The target is a ribosomal subunit interface protein from Bacteroidota.

Target sequence: MQIYIHSVRFDAEKKLINFINKKMEKLIKFDDELISSDVFLRIENSTDKSNKLVEVKINSGFKELFASKKRETFEEAVDNVQEILIRLVKKNKQKKRST

Starting nanobody, numbered sequentially along the chain: DVQLVESGGGLVQPGGSLRLSCAASGFTFDDYYMGWFRQAPGKEREFIGAINHIRDITFYAVSVKGRFTISRDNSKNTLYLQMNSLRPEDTAVYYCAASDRGVFDGDFGADYWGQGTLVTVSS

All structures and outcomes here were computed, and none came from a binding measurement.

## Round 1: I57K

The nanobody's I57, in CDR2, rested against F40, E55 and F66 on the target's strands. With lysine there, predicted binding was far weaker, and the starting design remained the parent, the best design so far. The variant had no reliable pose, probably because a flexible, charged side chain suited the two aromatic rings poorly.

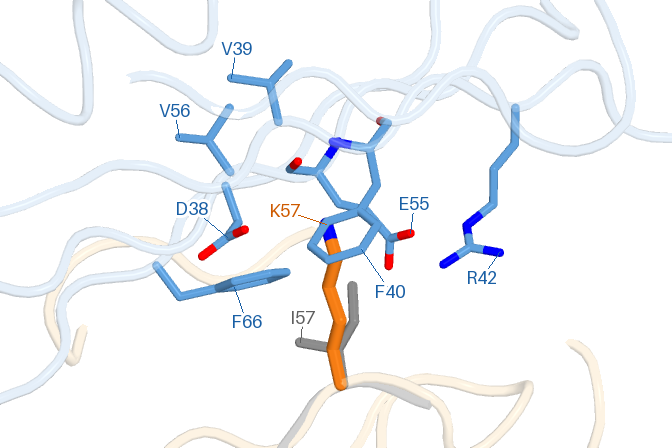
I57K laid onto the parent's pose, with the old side chain in gray, the new one in orange and target residues including F40, E55 and F66 in blue. Each close-up shows one of several predicted models, with close polar atoms joined by dashes; the text counts only contacts that most of the models share.

## Round 2: H53F

H53 in CDR2 formed a hydrogen bond with E44 in a target loop. The phenylalanine replacement underperformed badly in silico and was dropped. No convincing complex emerged. Phenylalanine keeps a ring but lacks histidine's nitrogens, which suggests that the polar contact mattered.

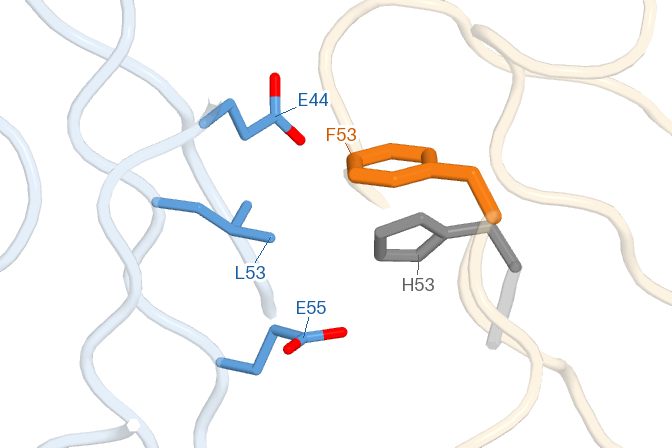
H53F beside target residues E44, L53 and E55.

## Round 3: F59L

Further along CDR2, F59 lay against the target's E64 and F66. Leucine improved the modelled interface, and this variant became the parent. L59 kept both contacts and also reached the target's K57, so a smaller hydrophobic side chain may have fitted this spot more comfortably.

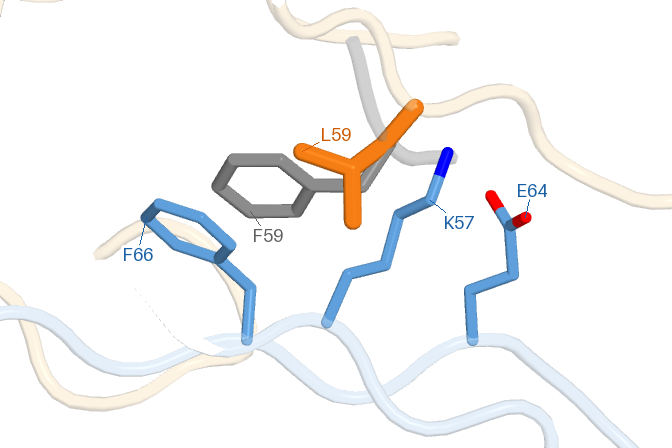
F59L with target residues K57, E64 and F66.

## Round 4: D105L

D105 in CDR3 only grazed L88 on a target helix. Changing it to leucine left predicted binding about the same, and the parent was retained. L105 brushed the target's L65 and L88, apparently burying too little surface to bring a benefit.

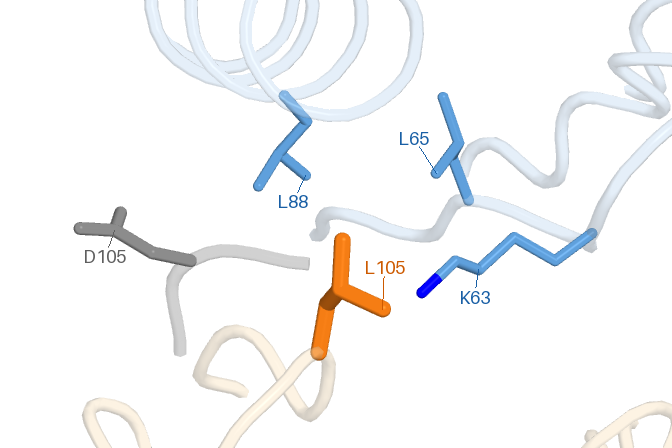
D105L near target residues K63, L65 and L88, with the parent laid onto the new pose.

## Round 5: N52S

The CDR2 residue N52 was hydrogen-bonded to the target's E55. Serine made predicted binding much weaker, so asparagine stayed. The variant could not be placed with confidence. Serine can form hydrogen bonds too, but it may have been too short to reproduce this one.

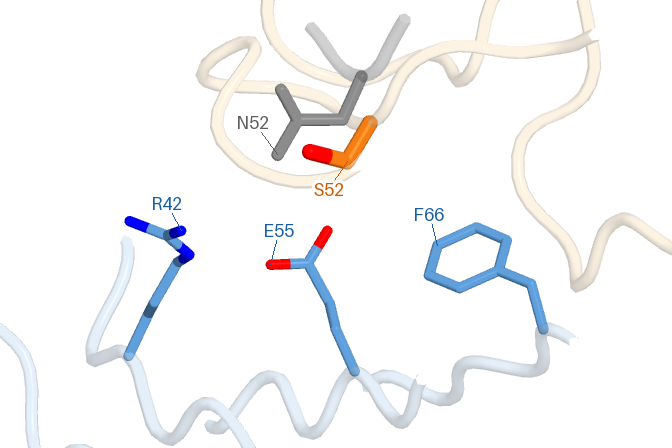
N52S among target residues R42, E55 and F66.

## Round 6: F104E

F104 in CDR3 leaned on the target's F66. With glutamate, the modelled interface deteriorated, and the replacement was set aside. E104 formed a salt bridge with the target's K69, but the F66 contact disappeared, as did a bridge from the binder's D107 to the target's K91. The new charge pair seemingly could not cover those losses.

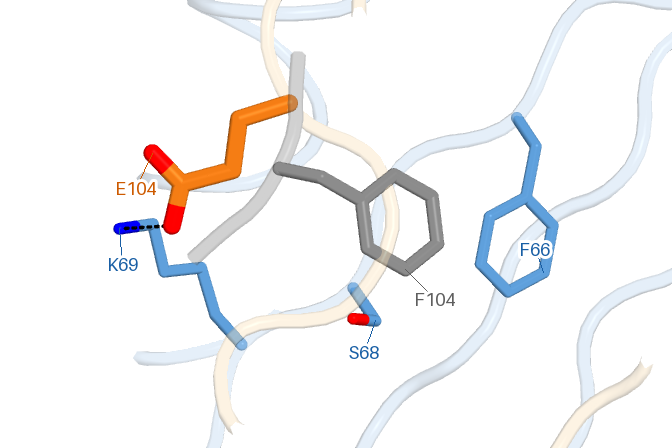
F104E alongside target residues F66, S68 and K69.

## Round 7: N52Q

This replacement lengthened the binder's N52 by one carbon while keeping an amide, the group that suited hydrogen bonding to the target's E55. It underperformed the parent by a wide margin in silico and was discarded. No dependable pose was found. Taken with serine, this suggested that the position needed a particular reach and geometry as well as polarity.

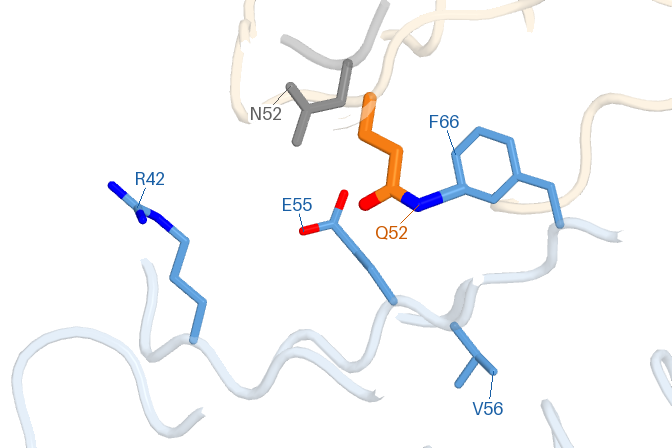
N52Q with target residues including R42, E55 and F66.

## Round 8: I57L

The binder's I57, in contact with the target's F40, E55 and F66, was exchanged for its isomer, leucine. Predicted binding was weaker, and isoleucine stayed.

L57 touched the same residues, but contacts shifted in CDR3: F104 left the target's F66, while D105 gained a salt bridge to the target's K63 and contact with its L88. The different branching may have changed how the whole nanobody sat.

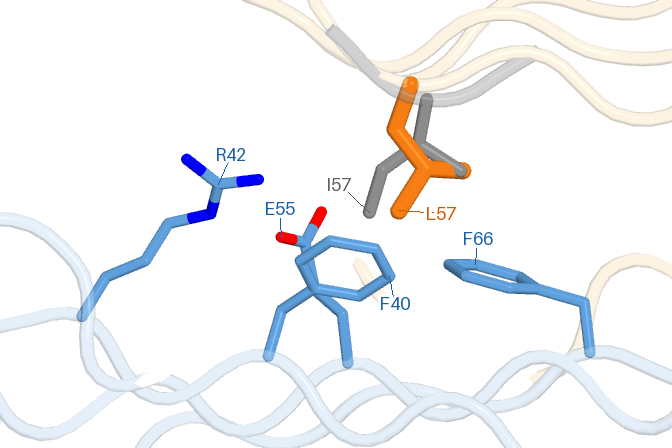
I57L against target residues F40, R42, E55 and F66.

## Round 9: Y33R

Y33 in CDR1 made a hydrogen bond to the target's E55 and nestled against its F66 and S68. Arginine weakened predicted binding sharply and was not kept. The pose became uncertain. Although arginine could in principle pair with E55, it probably could not stand in for tyrosine's ring and hydroxyl.

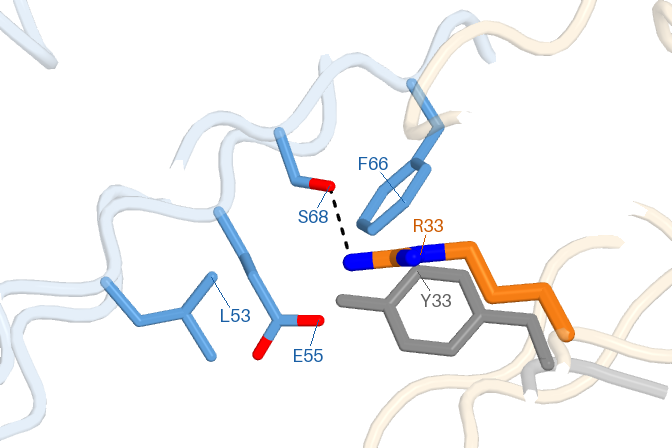
Y33R near target residues L53, E55, F66 and S68.

## Round 10: Y33K

Lysine was next in place of the same tyrosine, beside the target's E55, F66 and S68. In silico it fell far short of the parent, which again stood. This variant also lacked a trustworthy pose, reinforcing the inference that a complementary charge alone was not enough here.

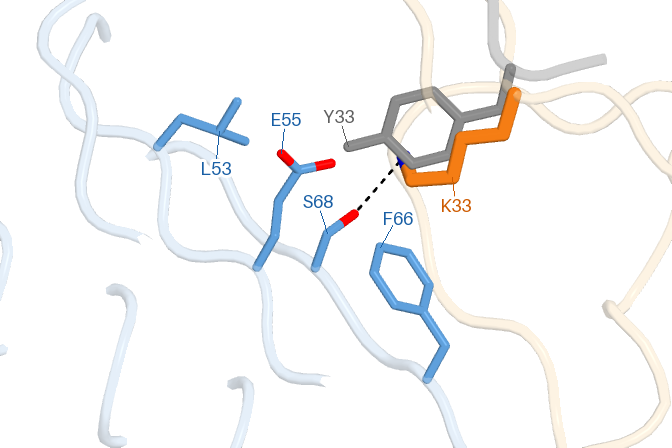
Y33K near target residues L53, E55, F66 and S68.

## Round 11: G106E

G106 in CDR3 had no lasting contact with the target. With glutamate, predicted binding was far stronger, and the variant took over as parent.

E106 formed salt bridges with K91 and K95 on the target's helix. The binder's D105 also bridged to K91 and its V103 met the target's A67, although its L59 lost touch with the target's K57. Placing an acid within reach of both helix lysines likely explained much of the gain.

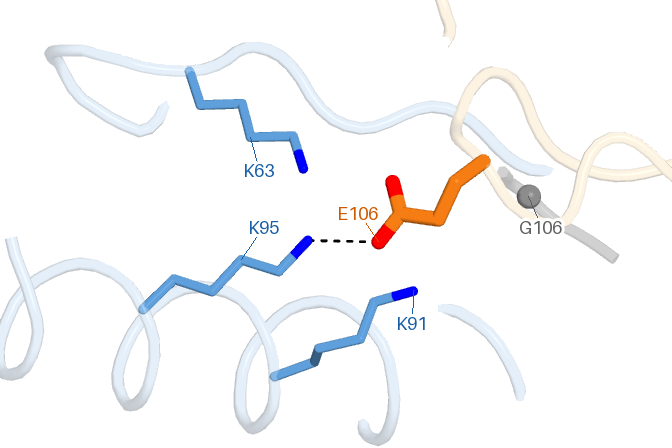
G106E with target residues K63, K91 and K95, the parent laid onto the new pose.

## Round 12: Y33T

In the new parent, Y33 hydrogen-bonded to the target's E55 and S68 and pressed against its F66 and S68. Threonine caused the modelled interface to deteriorate severely and was rejected.

T33 made neither hydrogen bond and only skimmed F66. CDR3 contacts were rearranged too, with R101 replacing G102 as the backbone partner of the target's S68. A hydroxyl on so short a side chain presumably could not span the gap that tyrosine filled.

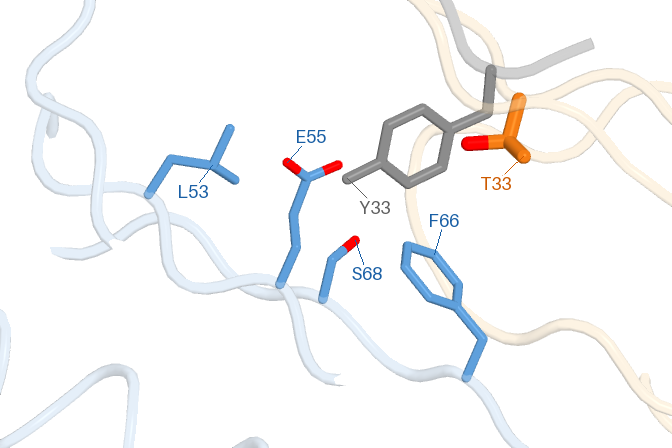
Y33T beside target residues L53, E55, F66 and S68.

## Round 13: R55G

The binder's R55 sat in CDR2 without consistently touching the target. The glycine variant outperformed the parent in silico and replaced it.

G55 made no stable contact either. An unfavorable approach between the binder's D56 and the target's E55 disappeared, but so did a hydrogen bond from G102 to the target's S68 and V103's contact with the target's A67. Glycine may have let the loop relax, though the contacts do not clearly explain the result.

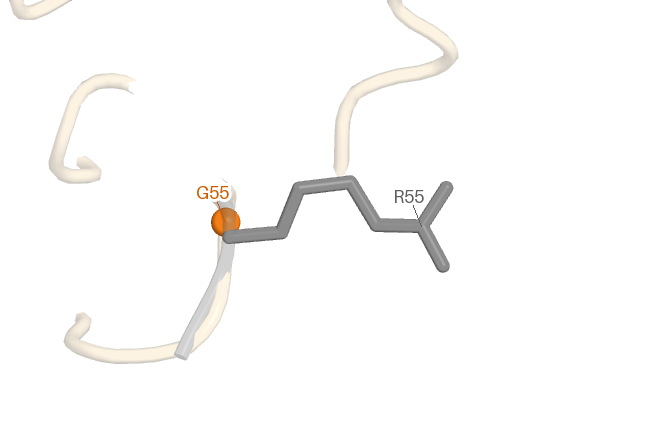
R55G, with no target residue close enough to be drawn.

## Round 14: N52H

Histidine was tried at the binder's N52, still a hydrogen-bond partner of the target's E55. Predicted binding dropped steeply, leaving the parent unchanged. No well-defined complex was obtained. The bulkier ring probably failed, like serine and glutamine, to match asparagine's geometry.

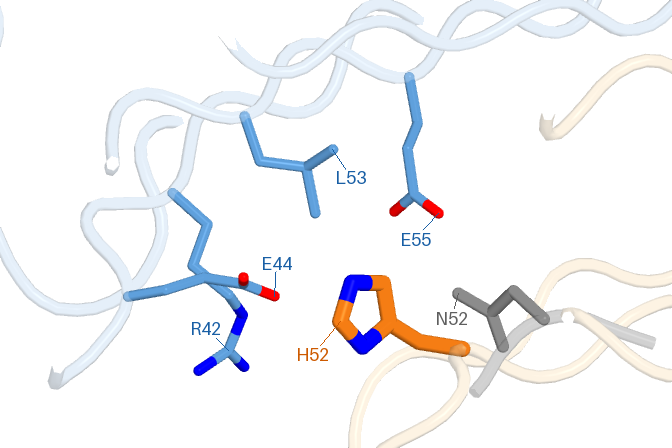
N52H among target residues R42, E44, L53 and E55.

## Round 15: I57P

Proline replaced the binder's I57, which still lay across the target's F40, E55 and F66. The modelled interface deteriorated greatly, and the parent was kept.

P57 had no persistent contact. The binder's Y33 and T58 picked up some packing, but its V62, G102 and F104 lost their respective contacts with the target's K63, S68 and F66. Proline likely removed a well-fitted side chain and strained the local backbone as well.

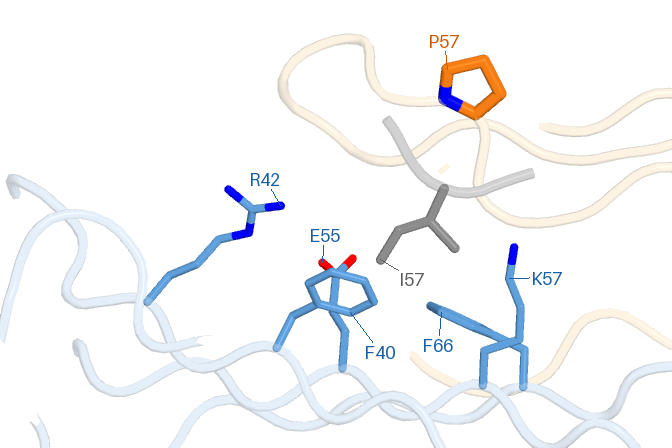
I57P with target residues including F40, E55 and F66.

## Round 16: G102Y

In this parent, G102 in CDR3 shared a backbone-to-backbone hydrogen bond with the target's S68. Tyrosine underperformed in silico and was not carried forward. Y102 instead lay against the target's K69, while the binder's E106 traded its salt bridge to the target's K91 for one to K63. The large ring may have pushed CDR3 away from its close fit along the strand.

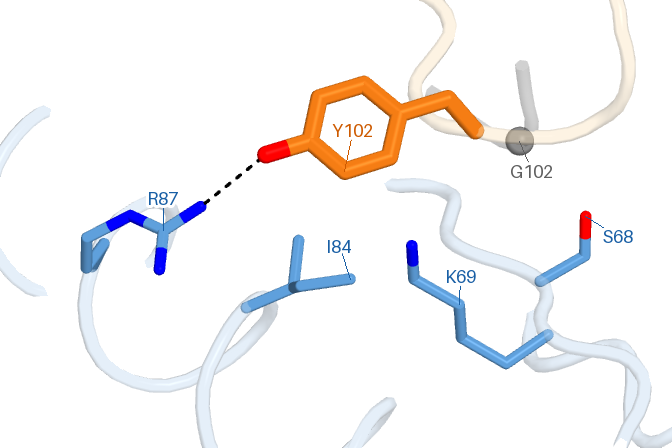
G102Y near target residues S68, K69, I84 and R87.

## What this target wants from a binder

The best design overall carried R55G+F59L+G106E, and its predicted binding was far stronger than that of the start, with a confidently modelled interface.

Final sequence: DVQLVESGGGLVQPGGSLRLSCAASGFTFDDYYMGWFRQAPGKEREFIGAINHIGDITLYAVSVKGRFTISRDNSKNTLYLQMNSLRPEDTAVYYCAASDRGVFDEDFGADYWGQGTLVTVSS

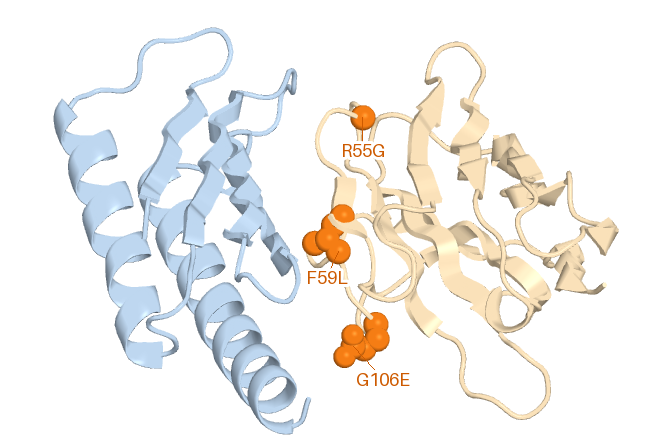
The whole final complex, with the target in pale blue, the binder in pale orange and side chains that differ from the start as orange spheres.

On the target's strands, the predictions favor a precise fit. The binder's Y33 and N52 hydrogen-bonded to the target's E55, and its H53 to E44 in the nearby loop. Around the target's F66, they favor tyrosine at binder position 33, isoleucine at 57, leucine over phenylalanine at 59, and phenylalanine at 104. Salt bridges from the binder's D56 and K65 to the target's R42 and E64, respectively, were also present, though neither position was varied.

Toward the helix, the predictions favor acids in CDR3: D105, E106 and D107 all paired with the target's K91, and E106 also reached its K95. The evidence was strongest for E106. Glycine was preferred to arginine at binder position 55, and to tyrosine at 102, where the backbone met the target's S68.

The predictions argue against putting charges in place of the residues that pack around the target's F66, resizing the binder's N52, removing the polar atoms of its H53, or shortening its Y33. Even the change from isoleucine to leucine at binder position 57 carried a predicted cost.